The target is FliT, a chaperone of the bacterial flagellum, and the binder is a 75-residue minibinder built from four short helices. The site on the target poses a mixed problem. Its floor is greasy: L42, F46, L63 and L64 lie toward one end, I74, I81 and L84 in the middle, and I92, M95 and Y98 toward the other end. Around this floor sit charged and polar residues, among them R32, E43, Q71, Q78 and E88. A binder must therefore bury oily side chains that fit, while satisfying the polar groups at the edges.

Target sequence: MIKPKVSEQLKLIAHSQQMLVCAQQQRWDELRRLEDQFQPMLEGFFLNVDLPEQQGRALSAQLLEQNEQIQTLIKQEQTRILALQNAEGRNIKAMQQYLETPQK

Starting binder sequence: SSSKEALIEGFREIGEALRQIPEDLFSSLEELKEALEENLEDATDEEREELFRLFDEGKFGEIIELLDKVRRRAA

This is the structural model for those sequences.
């Protein structure tokens, strides 16, 4: 049975692009879902699809570039959240308590 | 082969990085903003604008100081 390997390549590229868009929009829960789905797609692709060397290199370069952009965006968010927690964590808790305390 | 391995590991690293984002803090901030909005009946328009600016800037200690001023004036 012959499978169209262009269709399978396009599925990987489209999925990875969707992941990048989610990261750009800070939709982290959806990105987690997409990553869980992508793992078996990627592994299954390399088990079942034989690409010419040049096409394999081109696909890998594109996916790695998208991967690097996604990881950069995640690391920026990690840094922002950790900085906020370190600088303002006590004040965030204090504000919660202050707003829960009724005025007499 | 080695690019296959780099791809598989690279996308696994995305999953690991996502687990390091502290989701509990995100939820607390959303709830806190709603609570702030519900507690501004005594604030002037100028105080309301400043409180939300401070919230967006993450300056929660300054928010507490301004809220205390508003509550003391109203008491």
């Amino acid at each position: 049975m012959i499978k169209p390997k262009v269709s399978e390549q396009l599925k990987l590229i489209a999925h990875s692009q969707q992941m990048l868009v989610c990261a750009q929009q800070q939709r982290w829960d959806e990105l987690r879902r997409l990553e869980d789905q992508f793992q078996p797609m990627l592994e299954g692709f390399f088990l079942n699809v034989d690409l010419p060397e040049q096409q394999g290199r081109a696909l890998s370069a594109q996916l790695l570039e998208q991967n690097e952009q996604i990881q950069t965006l995640i690391k920026q968010e990690q840094t922002r959240i950790l900085a906020l927690q370190n600088a303002e964590g006590r004040n965030i808790k204090a504000m919660q308590q202050y707003l829960e305390t009724p005025q007499k | 082969s080695s690019s296959k391995e780099a791809l598989i590991e690279g996308f696994r690293e995305i999953g690991e990085a996502l687990r390091q984002i502290p989701e509990d803090l995100f939820s607390s901030l959303e709830e806190l903003k709603e609570a702030l909005e519900e507690n501004l009946e005594d604030a002037t328009d100028e105080e309301r604008e400043e409180l939300f600016r401070l919230f967006d800037e993450g300056k929660f200690g300054e928010i507490i100081e301004l809220l205390d001023k508003v509550r003391r004036r109203a008491a």

The structures and rankings here are all computed; no experiment has tested any of these effects. Each mutant is compared with the best design so far, and its changes are kept only if it ranks higher.

## L25M + F26L

Binder residues 25 and 26 sit early in helix 2. With both changes, the mutant ranks about level with the best design so far, which stays in place. L25 packs on target Q85 and I92; M25 keeps both and also reaches I81 and L84. F26 only grazes target E77, whereas L26 packs on W28. All these side chains are hydrophobic, which may be why the exchange is nearly neutral.

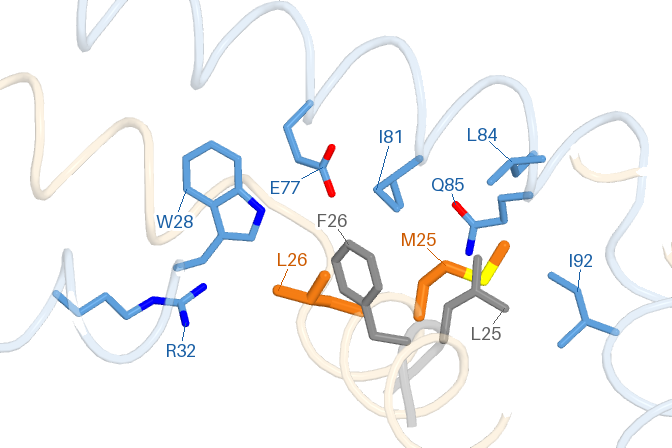
L25M and F26L beside target W28, I81, L84, Q85 and I92, with the old side chains in gray, the new ones in orange and the target in blue. Throughout, dashed lines are the polar contacts of just the one model drawn; some don't hold up in repeat predictions, and the text doesn't count them.

## K4Y + L67E

K4 lies near the start of helix 1, and L67 in helix 4, at the other end of the interface. The double mutant ranks far lower and is set aside. Before the changes, K4 packs on target F46 and L67 on target Y98; afterward, the model places neither new side chain with confidence. A likely contributor is E67, which puts a negative charge where an oily side chain had met an aromatic ring. The two changes are not separated.

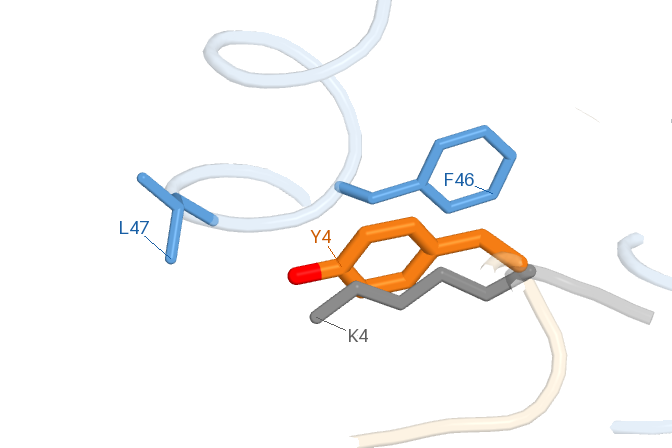
K4Y near target F46 and L47.

## E23P + L25E

Both positions are at the beginning of helix 2. This mutant ranks lower, so the best design so far is unchanged. E23 forms a salt bridge with target R32, and L25 packs on target Q85 and I92. Neither replacement settles into a trustworthy position. Proline cannot form that salt bridge, and glutamate is a poor match for I92, but the pair cannot say which loss matters more.

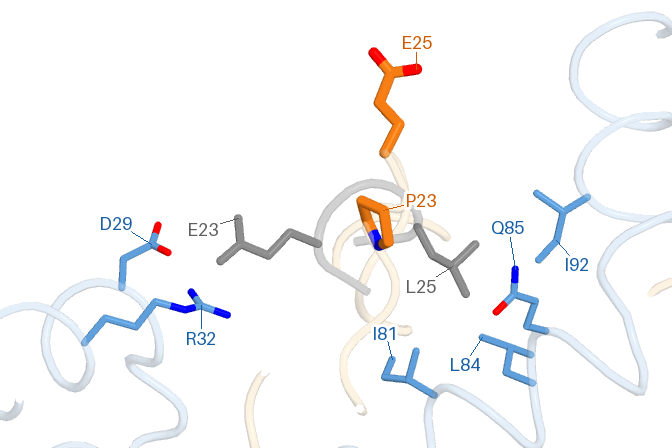
E23P and L25E laid onto the earlier design's pose, near target R32, I81, L84, Q85 and I92.

## Q20K

Q20 is at the end of helix 1, close to target Q78. Changing it to lysine leaves the ranking about the same, and the change is not kept. K20 packs on Q78, which Q20 merely brushes, and the neighboring binder residue I21 picks up target E77. These small gains bring no clear predicted benefit, perhaps because the long lysine is still largely exposed to water.

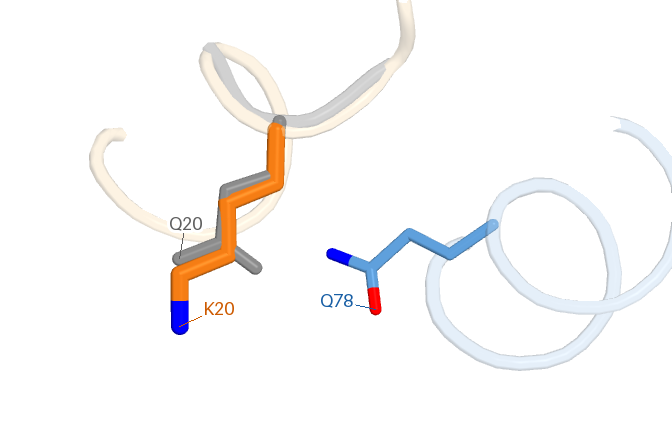
Q20K beside target Q78.

## G58A

G58 belongs to the loop leading into helix 4, lightly touching target L84 and E88. As alanine, it gives a mutant that ranks lower, and glycine stays. The model no longer has a confident position for this residue. Alanine adds only a methyl group, but glycine is the smallest and most flexible residue, so the loop may have little room for even that addition.

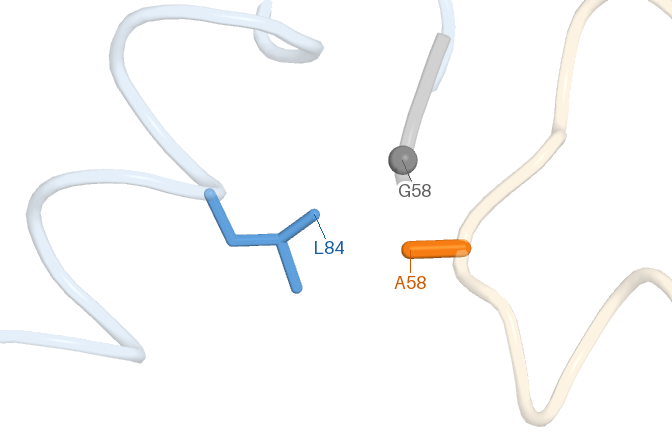
G58A in the loop near target L84.

## I14P + F60H

I14 is in the middle of helix 1, packed among target M19, E35, N67, I70 and Q71. F60, in helix 4, packs on target L84, E88, N91, I92 and M95, and its backbone hydrogen-bonds to E88. Predicted affinity is far lower with both changes, and they are dropped. Neither new residue is placed reliably. Proline disrupts helices, and histidine is more polar than phenylalanine; either could do harm, and the pair does not tell them apart.

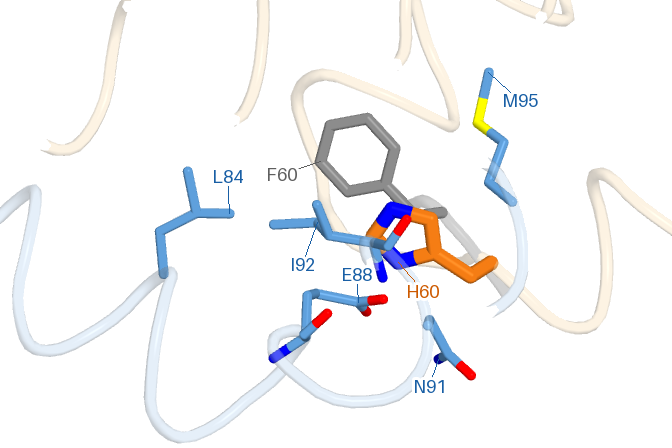
F60H laid onto the earlier design's pose, among target L84, E88, N91, I92 and M95.

## R48L + F60W

R48, in helix 3, has no steady contact with the target, while F60 is the well-packed aromatic of helix 4. Together these changes make a mutant that ranks far lower, so the earlier design carries on. The model is unsure of both new side chains. Since R48 makes no contact to lose, suspicion falls on W60, whose larger ring system may not fit where phenylalanine does. That remains an inference, because F60W is not tried alone.

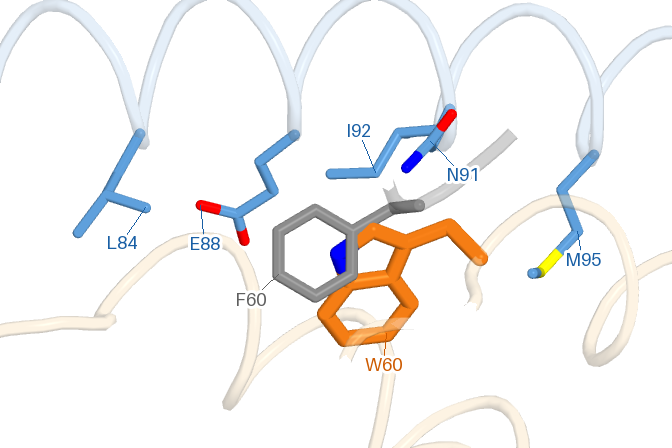
F60W among target L84, E88, N91, I92 and M95.

## L67V + R71K

These two helix 4 residues share target Y98. L67 packs on it; R71 also packs on it and on Q103, and its side chain hydrogen-bonds to the backbone of Y98. The mutant ranks far lower, and neither change is kept. Valine is shorter than leucine, and lysine has fewer hydrogen-bonding groups than arginine, so both may weaken the hold on Y98. Neither new side chain has a dependable modelled position, and their effects stay entangled.

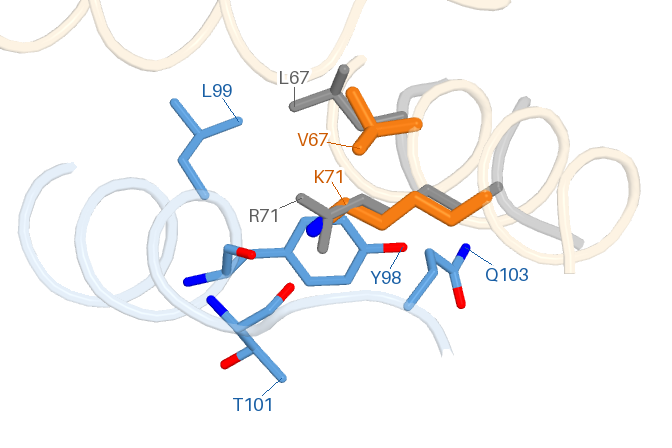
L67V and R71K laid onto the earlier design's pose, near target Y98, L99, T101 and Q103.

## I14F + F60V

Here a helix 1 position gains bulk while a helix 4 position loses it. The result ranks far lower, and the best design so far still stands. I14 had packed among target M19, E35, N67, I70 and Q71, and F60 among L84, E88, N91, I92 and M95; the model finds no secure placement for either replacement. Both remain hydrophobic, so size is the likelier problem: too much at 14, too little at 60, or both.

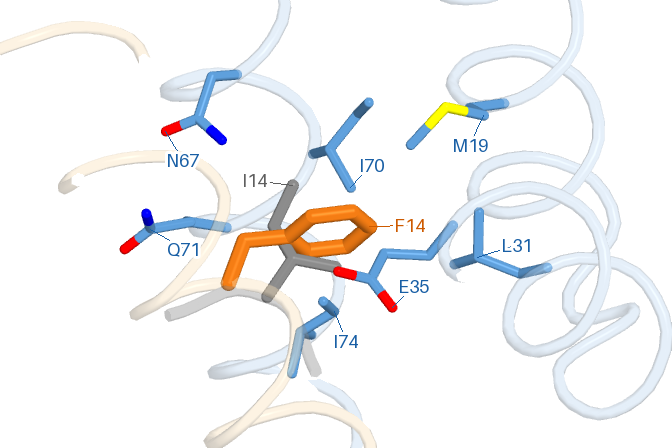
I14F among target M19, E35, N67, I70 and Q71.

## S2P

S2 is at the very start of helix 1 and has no steady contact with the target. The proline mutant ranks about the same and is not carried forward. P2 makes no steady contact either, which fits the flat result: with nothing gained or lost at the interface, little should change.

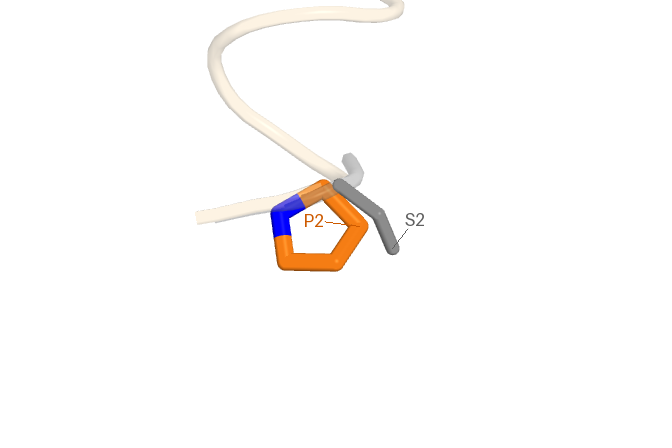
S2P at the start of the binder, with no target residue close enough to be drawn.

## L7F + P22F

L7, in helix 1, packs on target L42, F46, S60, L63 and L64. P22, in the loop before helix 2, packs on target I81. Two phenylalanines here send the ranking far down, and both changes are discarded. Confidence is lost at both positions. The added aromatic bulk may be more than these already occupied places can take, though which one suffers more is unknown.

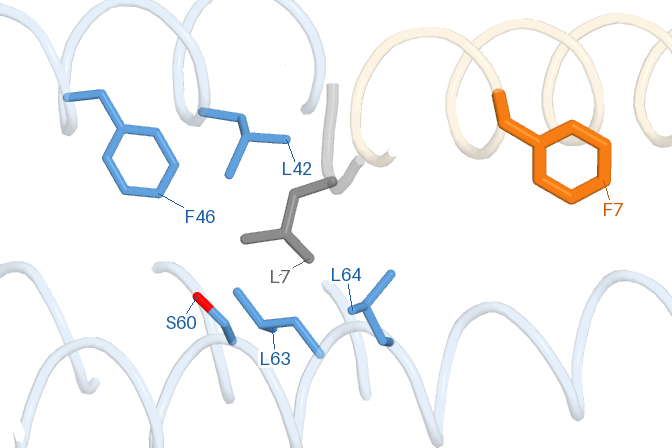
L7F laid onto the earlier design's pose, among target L42, F46, S60, L63 and L64.

## E23M + S28T

E23 opens helix 2 and holds target R32 in a salt bridge; S28, further along, lightly touches target Q96. With these changes the mutant ranks far higher and becomes the best design so far, carrying M23 and T28. M23 gives up R32 and packs on target W28, while T28 brushes I92 as well as Q96. The oily methionine against an aromatic ring plausibly outweighs the lost charge pair, but S28T is not isolated, so the credit is shared.

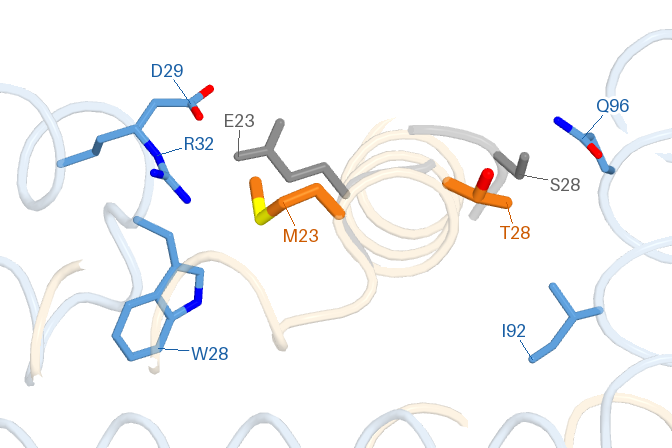
E23M and S28T near target W28, R32, I92 and Q96.

## D45E

D45 is in helix 3, without steady contact to the target. The glutamate mutant ranks about the same, and D45 is retained. E45 has the same negative charge on a slightly longer side chain and also makes no steady contact, so a neutral result is unsurprising.

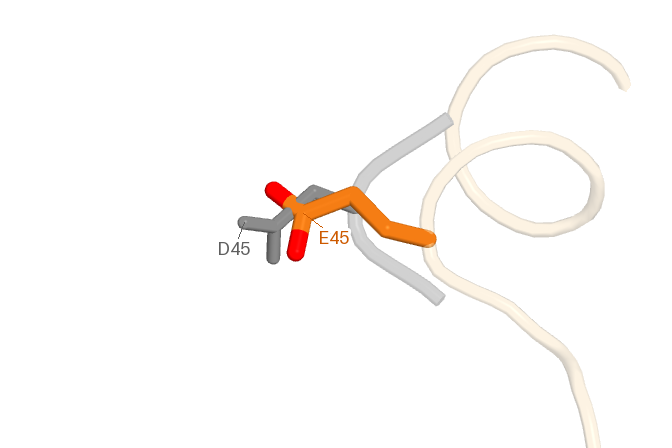
D45E in helix 3, with no target residue close enough to be drawn.

## L25M

This change, seen earlier beside F26L, now stands alone on a design that has M23 and T28. The mutant ranks higher and becomes the best design so far, with M25 added. M25 touches the same target residues as L25: I81, Q85 and I92. Elsewhere, the backbone of Q20 gains a hydrogen bond to target Q78, and F60 loses L84. Methionine's flexibility may help it settle, but the contacts alone hardly explain the gain. Nor is it clear whether the earlier neutral result reflects F26L or the different background.

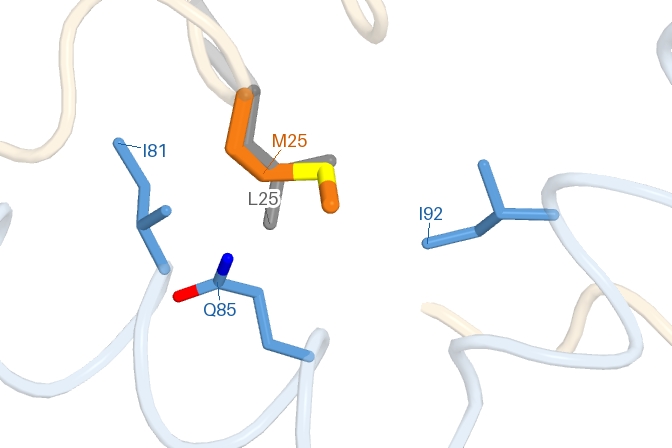
L25M beside target I81, Q85 and I92.

## I8Y

I8, on helix 1, skims target Q39, L42 and E43. Tyrosine there leaves the ranking about the same, and isoleucine remains. Y8 packs more firmly on L42 and E43, and binder R19 no longer sits close to the like charge of target R32. Despite both apparent improvements, no predicted gain follows, and the contacts do not say why.

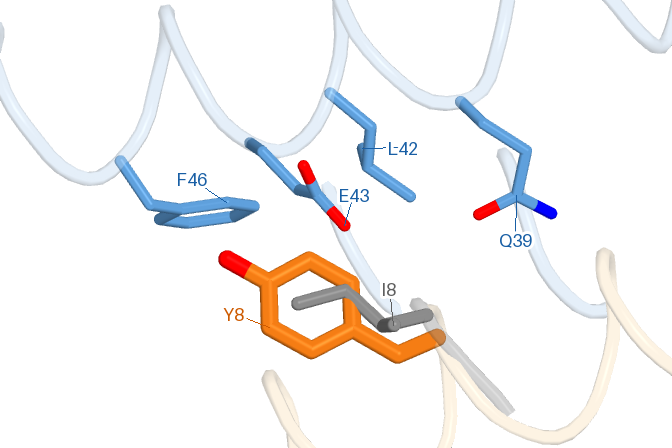
I8Y near target Q39, L42, E43 and F46.

## I21L + I63V

I21 is in the loop before helix 2, packed on target W28, I74 and E77; I63, in helix 4, packs on target M95. The mutant ranks lower, and both isoleucines stay. L21 keeps its partners and adds Q78, and V63 still packs on M95. Around them, some contacts appear and others vanish, including the backbone hydrogen bond from Q20 to Q78. This mixed picture does not account for the drop, nor assign it to one change.

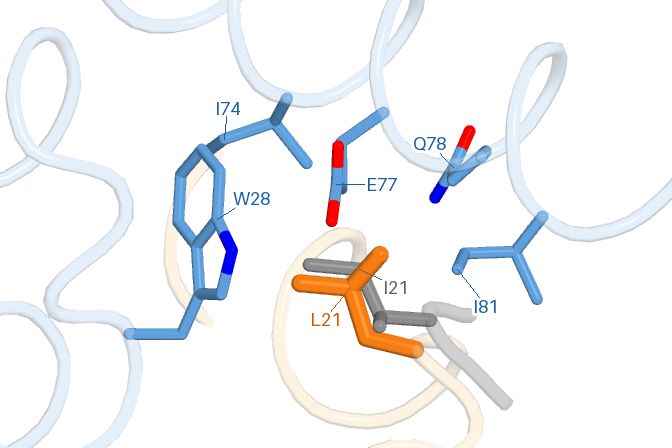
I21L near target W28, I74, E77, Q78 and I81.

## K4L + E13K

Both residues are on helix 1: K4 packs on target F46, and E13 hydrogen-bonds to target Q71. Changing the two together gives about the same ranking, so they are not kept. L4 holds F46 and adds L42, while K13 only grazes Q71. A greasy gain and a polar loss may cancel, although the pair cannot prove it.

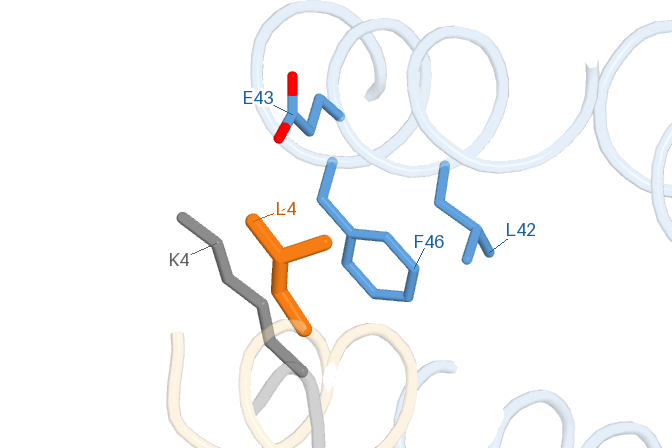
K4L near target L42, E43 and F46.

## A6E + A75V

A6, in helix 1, just touches target L64, and A75 is the binder's last residue, clear of the target. The mutant ranks about the same, and the best design so far is unchanged. E6 packs on L64, and binder R12 gains a salt bridge with target E43; V75 still touches nothing steadily. A charged side chain is an awkward partner for leucine, which may offset the new salt bridge.

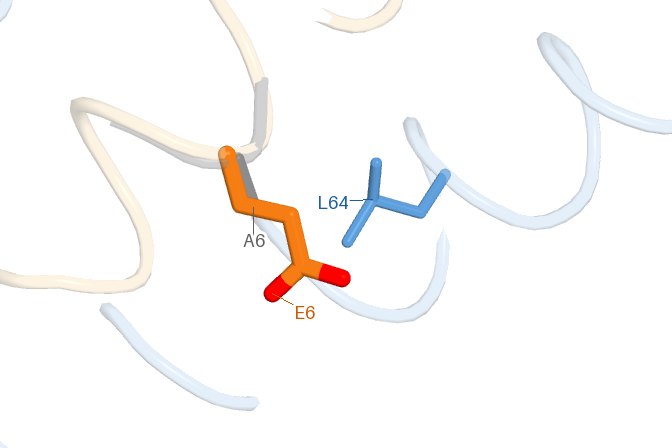
A6E beside target L64.

## What this target wants from a binder

The overall best design is the starting binder with E23M, S28T and L25M. It ranks far higher than the start.

Final binder sequence: SSSKEALIEGFREIGEALRQIPMDMFSTLEELKEALEENLEDATDEEREELFRLFDEGKFGEIIELLDKVRRRAA

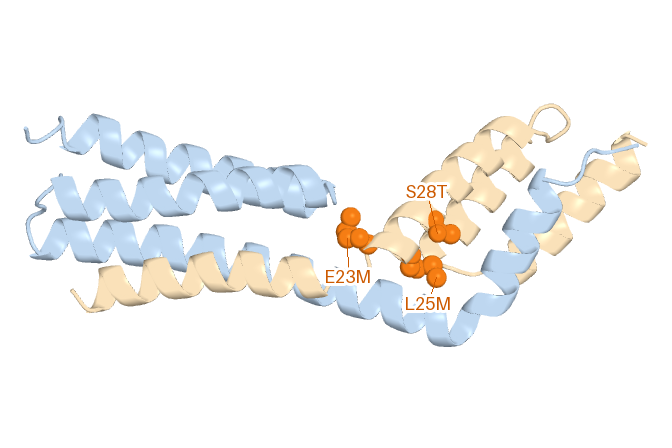
The whole final complex, with the target in pale blue, the binder in pale orange and the changed side chains as orange spheres.

The predictions favor a continuous oily face with side chains of the right size. On helix 1, L7 and I14 fill the greasy end of the site; phenylalanine at either, or proline at 14, appears only in mutants that rank far lower, always with a second change. On helix 4, F60 looks like an anchor: histidine, tryptophan and valine all accompany large drops, though never alone. L67 and R71 grip target Y98 as a pair, one oily, the other able to hydrogen-bond, and are best left together.

At the start of helix 2, methionine is favored at 23, facing target W28, with S28T sharing the credit. Methionine at 25 is favored in that background, while glutamate there appears in a lower-ranking mutant. The salt bridge to target R32 seems dispensable when a good hydrophobic contact replaces it.

Keep G58 small, and leave I21 and I63 alone unless each can be tested separately. Positions 2 and 45, away from the target, have little predicted influence, and the changes tried at 8 and 20 add contacts without raising the rank. The broader lesson is that fit matters more than the number of contacts. Testing changes singly would settle most of the doubts that remain.